Q: What surface does this antibody Fv cover on its target, an AsnC family transcriptional regulator from Rhodobacterales?

Target: MTCVFIQIRCKPGTTYKVADEITLREIHSELYSTSGDFDLLMKVYIPEGQDVGKFINDNLLTIEGIERSLTTLTFKAF

Starting Fv: VH: EVQLQQSGAELVKPGASVKLSCTASGFTITYVYVHWVKQRPEKGLEWIGRIRVRAGNTKYDPKFQDKATITADTSSNTAYLQLSSLTSEDTAVYYCAGGVFQLALYWGQGTTLTVSS VL: DIQMTQSPASLSASVGETVTITCRASGNLKKLLAWYQQKQGKSPQLLVYNAVSLLDGVPSRFSGSGSGTQYSLKINSLQPEDFGSYYCQHQYSQQQTFGGGTKLEIK

Computed backbone of the complex, before any changes:
Amino acid sequence: MTCVFIQIRCKPGTTYKVADEITLREIHSELYSTSGDFDLLMKVYIPEGQDVGKFINDNLLTIEGIERSLTTLTFKAF
Amino acid sequence: EVQLQQSGAELVKPGASVKLSCTASGFTITYVYVHWVKQRPEKGLEWIGRIRVRAGNTKYDPKFQDKATITADTSSNTAYLQLSSLTSEDTAVYYCAGGVFQLALYWGQGTTLTVSS
Amino acid sequence: DIQMTQSPASLSASVGETVTITCRASGNLKKLLAWYQQKQGKSPQLLVYNAVSLLDGVPSRFSGSGSGTQYSLKINSLQPEDFGSYYCQHQYSQQQTFGGGTKLEIK
């Protein structure tokens, strides 16, 4: 499993609807609302053998209300 | 190598309880949702419920709400299915499955439970 | 609660034929539907998720389609290793119900 952090920018007025949909699809390990340029921060684990970009595109970016996202791969936890 | 290893076959009497185990290797069980699935002989698959292991919260199909209890022990990397008040209707193979995104990507080999007098 | 109706219950076909299995839901699934294959004596395996997305490593002769309440799994150029049982499943947190299954047998 690969740990990935995803920052999500939502269309105005849609952040809670996007968060609800993420929860109903059981996407996240952890999900937070945030201040700044992004509205949500998500921690998720990607299965081995899957193309990370394709997997995120197919499972996250199909959610209505997401304007853009920024994915950060991780290498080592301290 | 990613694996879900399930406990061995069980033969139990009606009215008893049983606790089936599902141990992850090759990944940490808190990374996934663990689902439990029932399959009676010559029958289809029935979703029992699942646990979001990181938070410990569960959901069950209503028909299993009073029959099944799903737990996990992160220190042993193991999820459990407890079945209570066993009857012959509980005779089945029970699968655990691990996944993310509502997807059951990793399946255990199944545990055969036989409930008989 | 959403009911899943899968058809046909059983199907016989020859190697090289194309088969289609259908799953109908009592409500809109918004394409949150998975297809699983279960070979005799084995655990189920995921083939398709989100109605149309093939899991990496699944042969391209499998394809999923559909929207709303009706979905299909198509197997082109059927191979000997494709026989077994196939199940659709609703992928929503509140209810992850399986269809009744389709047993695919080789003529």

A: It covers helical patches at Glu21 to Arg25 and Lys54 to Asn59, the loop from Glu26 to His28, and neighbouring strands and loops. Numbering is sequential along each chain; binder residues are marked VH or VL, and unmarked ones are the target's. All structures, and every verdict on whether binding rises, falls or holds, are computed rather than measured.

Q: Which way does binding move with VH Phe101Leu and VL Leu55Ile?

A: Downward, by prediction. In CDR-H3, VH Phe101 packs against Ile27, Val44, Ile46, Phe55 and Asn59 and makes a backbone hydrogen bond with Glu26; VL Leu55 touches Gln50. The mutant cannot be placed reliably, so contacts offer no explanation. The start remains the running best.

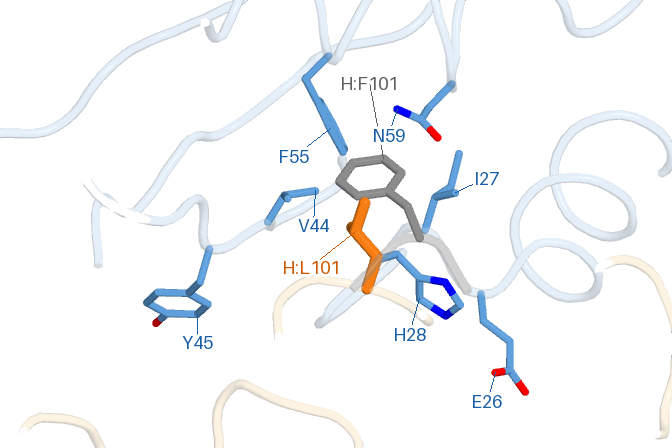
VH Phe101Leu near Ile27 and Phe55, with old side chains gray, new ones orange and target residues blue. These views use one predicted model apiece and draw its polar contacts as dashes; the description keeps to bonds found in a majority of the models.

Q: What do VH Tyr33Ile and VH Phe101Met do to target engagement?

A: Probably nothing, so neither is kept. VH Ile33 still touches Glu26 but cannot hydrogen-bond to the His28 backbone, which VH Arg52 now does instead. VH Met101 packs less widely and loses the Glu26 bond, suggesting the ring is dispensable.

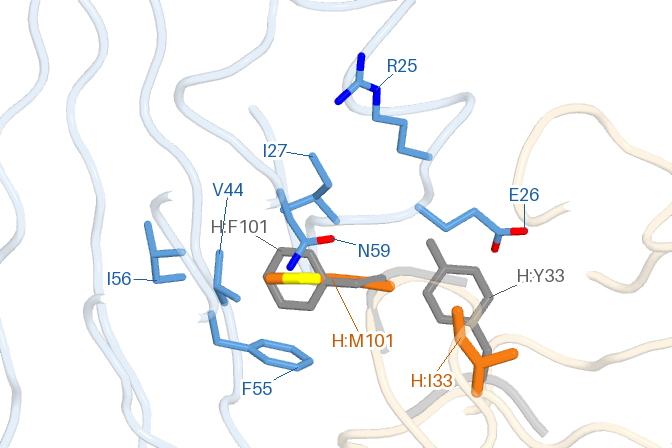
VH Phe101Met and Tyr33Ile near Glu26, Ile27 and Phe55.

Q: What would you expect VH Arg52Leu and VH Val100Pro to do to binding strength?

A: Probably weaken it, and both are dropped. Leucine's side chain cannot replace the bond from VH Arg52 to the Ser29 backbone, and proline may distort CDR-H3 where VH Val100 meets Met1 and Pro47. No dependable pose emerges to check either idea.

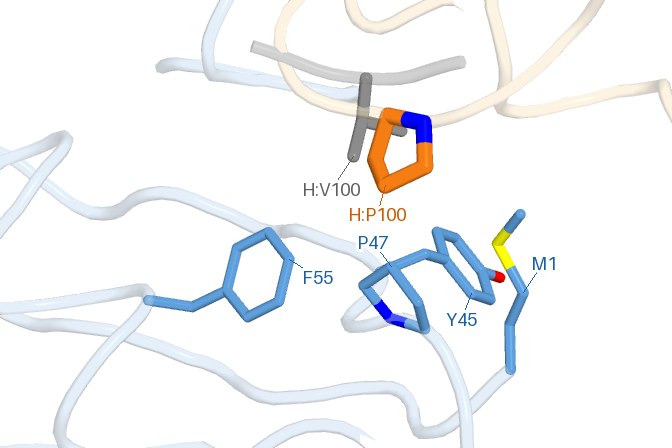
VH Val100Pro near Met1 and Pro47.

Q: Could VH Tyr33Val, VH Arg54Gly, VL Tyr92Met and VL Ser93Thr give a tighter hold?

A: No, the predicted hold stays similar, and the start stands. The first three give up bonds to His28, Glu30 and Glu21 respectively. VL Thr93 now packs against Glu26 and VH Arg52 reaches the His28 backbone, perhaps compensating.

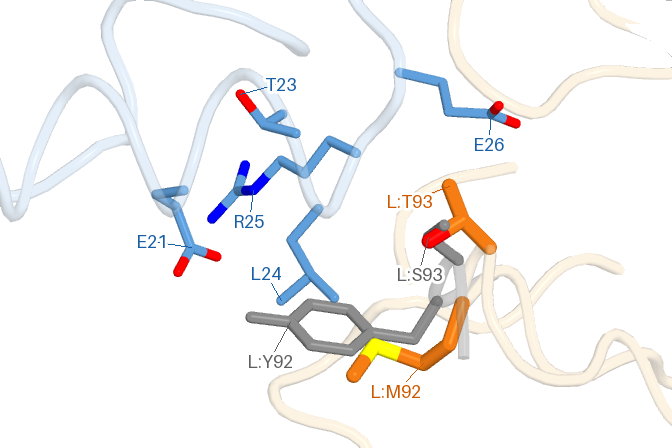
VL Ser93Thr and Tyr92Met near Glu21, Leu24 and Glu26.

Q: Is VH Arg54Leu with VH Leu105Phe better, worse or a tie?

A: Better in the model, making it the running best. VH Leu54 still touches Glu30, giving up a salt bridge but removing a positive charge near Lys43. VH Phe105 adds Phe55 to its Pro47 contact. Less repulsion or more aromatic packing could be responsible.

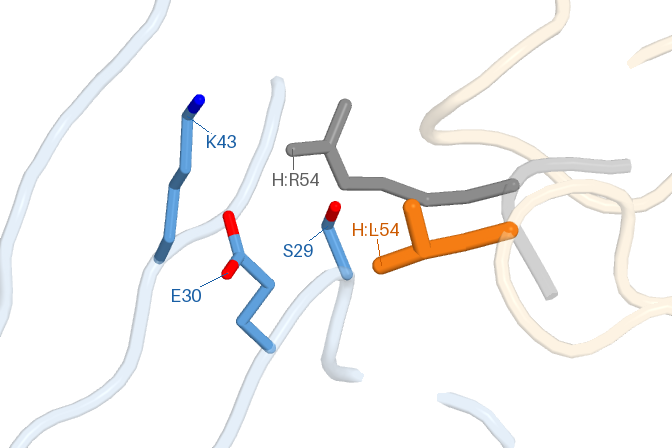
VH Arg54Leu near Glu30 and Lys43.

Q: Do VH Phe101Ala and VL Ser93Gly leave binding increased, decreased or unchanged?

A: Increased, as predicted, and both carry forward. VH Ala101 sheds most of the ring's packing but keeps the Glu26 backbone bond and the Asn59 contact, while VH Val100 reaches Phe55. A smaller residue may let the loop settle better. VL Gly93, like the serine, only grazes Leu24.

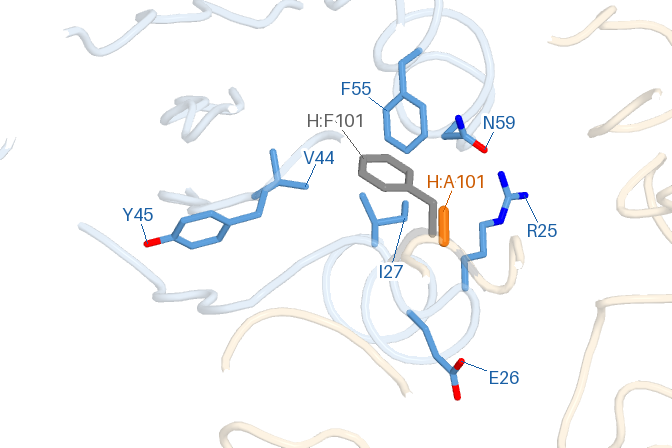
VH Phe101Ala near Glu26, Phe55 and Asn59.

Q: Which direction does binding take with VH Tyr31Thr, VH Val32Pro, VH Val100Phe and VL Tyr49Phe?

A: Sharply downward in the prediction, so all are discarded. VH Thr31 keeps Tyr45, while VH Pro32 loses a faint Met1 contact. VH Phe100 packs more widely, but VH Ala101 loses its Glu26 bond, possibly displaced by that bulk. VL Phe49 lacks the hydroxyl that bonded to Lys54 and Asp58.

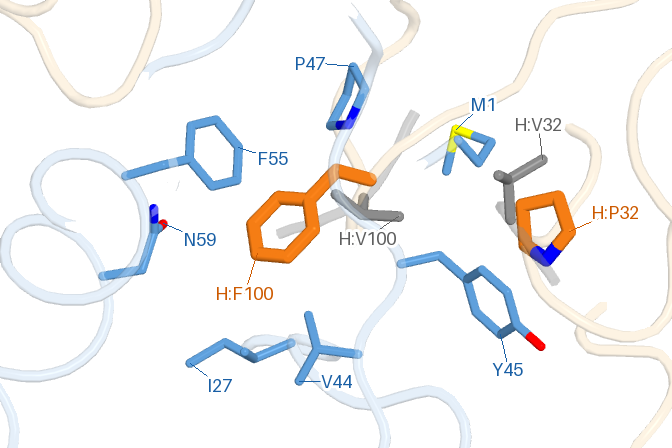
VH Val100Phe and Val32Pro near Met1, Tyr45 and Phe55.

Q: What follows for engagement from VH Thr28Pro, VH Leu103Gln, VH Phe105Tyr and VL Gln94Gly?

A: Probably stronger engagement, and this becomes the running best. VH Gln103 hydrogen-bonds to Asn59, which leucine only brushed; pairing two amides is a plausible gain, though not isolated. VH Tyr105 keeps Pro47 but leaves Phe55, now touched by VH Ala101. VH Pro28 and VL Gly94 make no lasting contact.

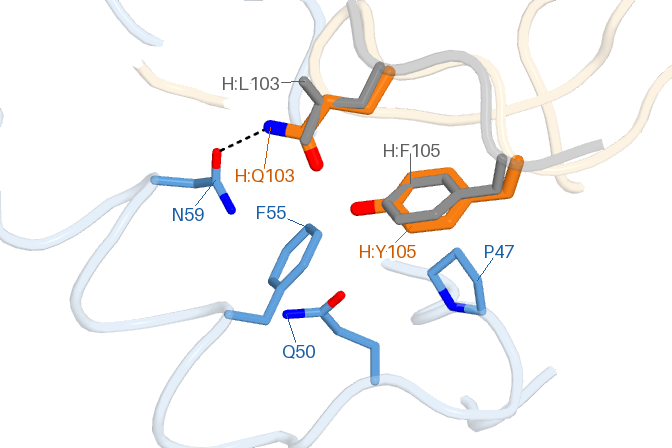
VH Phe105Tyr and Leu103Gln near Pro47, Phe55 and Asn59.

Q: How would you expect VH Phe27Val and VH Tyr33Lys to affect binding strength?

A: They probably weaken it, and neither is kept. VH Val27 still touches Met1. VH Lys33 bonds to the backbone of Glu26 instead of His28, while VH Arg50 stops packing on Glu26. The two neighbouring positive charges may compete.

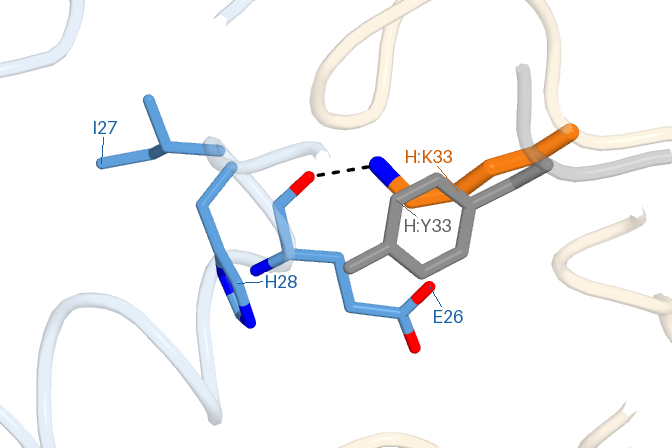
VH Tyr33Lys near Glu26 and His28.

Q: Could VH Val100Met, VH Gln102Lys, VH Gln103Tyr and VL Tyr49Gln tighten the hold?

A: No, a looser hold is predicted, so the running best stands. VH Met100 moves from Phe55 to His28, and VH Lys102 largely withdraws from Arg25 and Glu26, perhaps repelled by the arginine. The other two changes forfeit hydrogen bonds to Asn59 and Asp58.

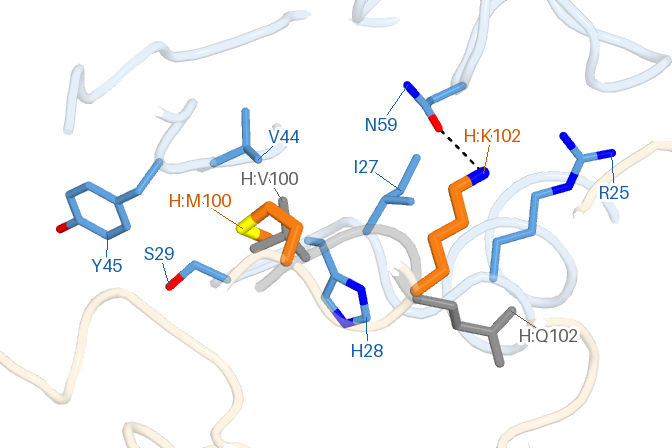
VH Val100Met and Gln102Lys near Arg25 and His28.

Q: Better, worse or tie for VH Tyr31Phe, VH Tyr33Lys, VH Ala101Pro and VL Asp56Thr?

A: Far worse by computation, and none is retained. VH Phe31 keeps Met1 and Tyr45, and VH Lys33 gains a salt bridge to Glu26. But VH Pro101, which has no backbone NH, loses its Glu26 bond, and VL Thr56 loses the bond to the Asp51 backbone. Added charge pairing apparently cannot compensate.

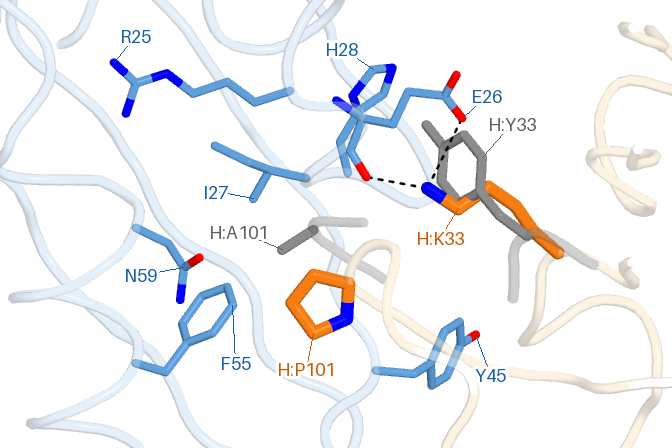
VH Ala101Pro and Tyr33Lys near Glu26, Ile27 and Phe55.

Q: How would you classify binding with VH Arg52Lys and VH Ala55Asn?

A: Increased, according to the prediction, giving a new running best. In CDR-H2, VH Lys52 bonds to the backbones of both His28 and Ser29, where arginine reached only Ser29; its compact amine may suit those carbonyls. VH Tyr33 releases His28, and VL Gln91 gains a bond to Glu26. VH Asn55 has no stable contact, though an indirect effect is possible.

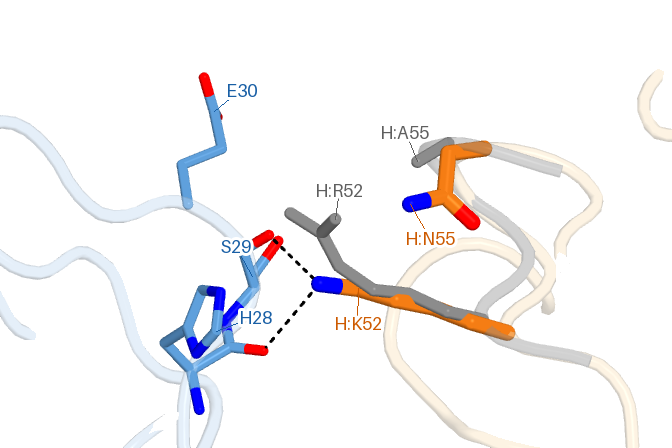
VH Arg52Lys and Ala55Asn near His28 and Ser29.

Q: Which way does binding go with VH Leu54Tyr and VH Ala101Gly?

A: Steeply downward in the model, so both are dropped. VH Tyr54 takes over the Ser29 backbone, and VH Lys52 loses both its bonds. VH Gly101 loses the Glu26 bond and the packing against Ile27, Phe55 and Asn59, perhaps through greater flexibility and the missing methyl.

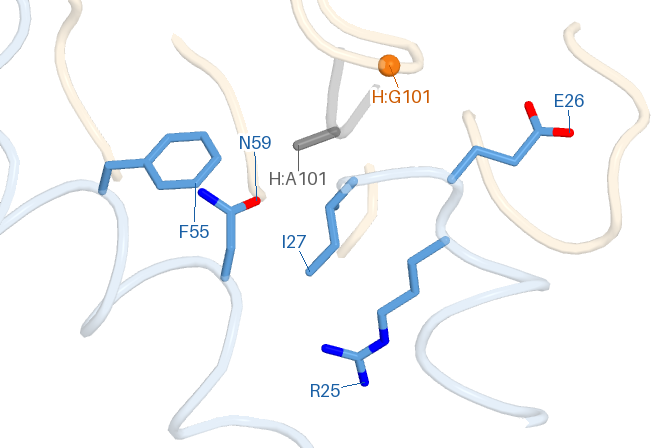
VH Ala101Gly near Glu26, Ile27 and Phe55.

Q: What is the consequence of VH Val100Leu and VH Ala101Phe for engagement?

A: Probably weaker engagement, leaving the running best in place. VH Leu100 shifts from Phe55 to Tyr45, while VH Phe101 keeps alanine's contacts and adds Val44. The contacts show no clear cause, though two larger neighbours may crowd the loop.

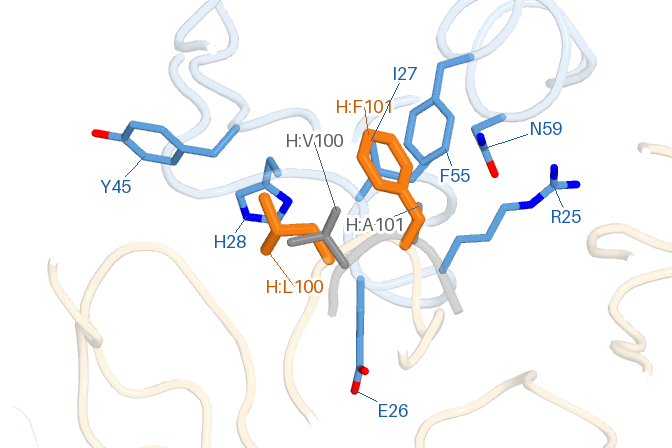
VH Ala101Phe and Val100Leu near Ile27, Tyr45 and Phe55.

Q: What, if anything, should VH Phe27Pro and VH Tyr31His do to binding strength?

A: Probably nothing, and they are not kept. Both CDR-H1 positions lose packing against Met1, but VH His31 hydrogen-bonds to Tyr45 and VH Val2 picks up Met1. This edge seems tolerant.

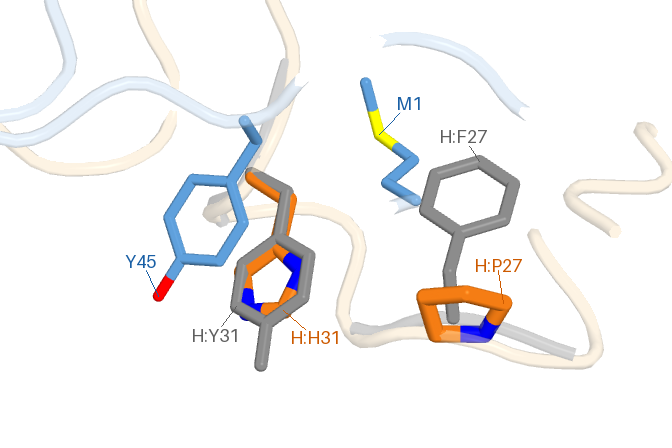
VH Tyr31His and Phe27Pro near Met1 and Tyr45.

Q: Could VH Val100Leu and VL Tyr92Ile give a tighter hold?

A: No, the computed hold is looser, and both are discarded. VH Leu100 leaves Phe55 for glancing contacts. VL Ile92 loses tyrosine's Glu21 hydrogen bond and its packing along Glu21, Leu24 and Arg25. Methionine there retained Leu24 in a tied mutant, so complete detachment may matter more than the bond.

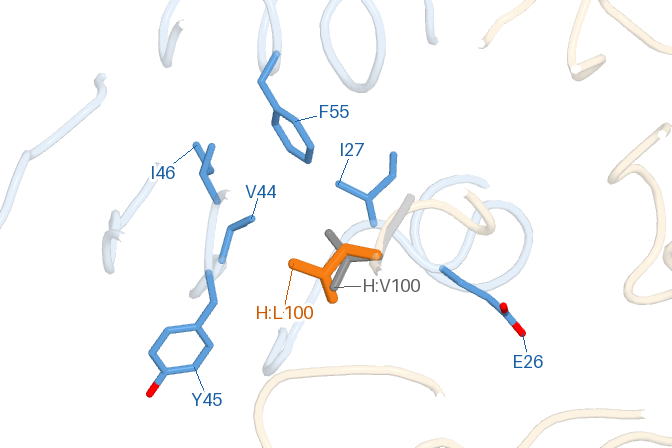
VH Val100Leu near Ile27, Tyr45 and Phe55.

Q: Is VH Ala101Phe with VH Gln103Arg better, worse or a tie?

A: Far worse, by prediction, so neither stays. VH Arg103 still bonds to Asn59, but VH Phe101 loses the Glu26 backbone bond while adding Val44, and VH Val100 leaves Phe55. Together the larger residues may push CDR-H3 out of position.

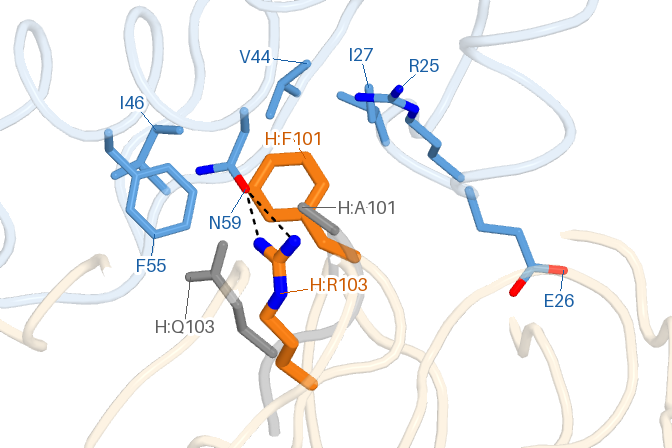
VH Ala101Phe and Gln103Arg near Glu26, Phe55 and Asn59.

Q: Which design is best overall?

A: The mutant that added VH Arg52Lys and Ala55Asn, predicted to bind far better than the start, with a confidently modelled interface. It also carries VH Thr28Pro, Arg54Leu, Phe101Ala, Leu103Gln and Leu105Tyr, and VL Ser93Gly and Gln94Gly.

Final Fv: VH: EVQLQQSGAELVKPGASVKLSCTASGFPITYVYVHWVKQRPEKGLEWIGRIKVLNGNTKYDPKFQDKATITADTSSNTAYLQLSSLTSEDTAVYYCAGGVAQQAYYWGQGTTLTVSS VL: DIQMTQSPASLSASVGETVTITCRASGNLKKLLAWYQQKQGKSPQLLVYNAVSLLDGVPSRFSGSGSGTQYSLKINSLQPEDFGSYYCQHQYGGQQTFGGGTKLEIK

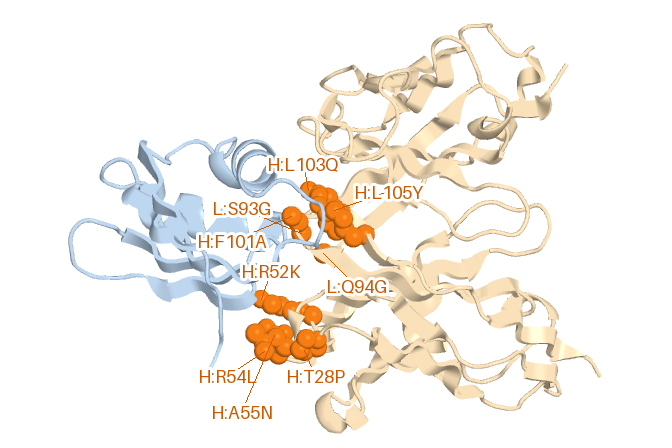
The final complex, with the target pale blue, the binder pale orange and side chains that differ from the start as orange spheres.

Q: What does this target want from a binder?

A: The predictions favor a compact CDR-H3: valine at VH 100 against Phe55, alanine at VH 101 beside Ile27 with its backbone bonded to Glu26, and glutamine at VH 103 for Asn59. Around it, they favor VH Arg50 pairing with Glu26, lysine at VH 52 for the His28 and Ser29 backbones, and an aromatic at VH 105 over Pro47. Tyrosines suit VL 49, bonding to Lys54 and Asp58, and VL 92, lying along Glu21 to Arg25.

Because changes came in groups, individual credit is uncertain. Still, the predictions argue against replacing VH Val100 or VL Tyr49, putting lysine at VH 33, or exchanging VH Ala101 for glycine, proline or phenylalanine.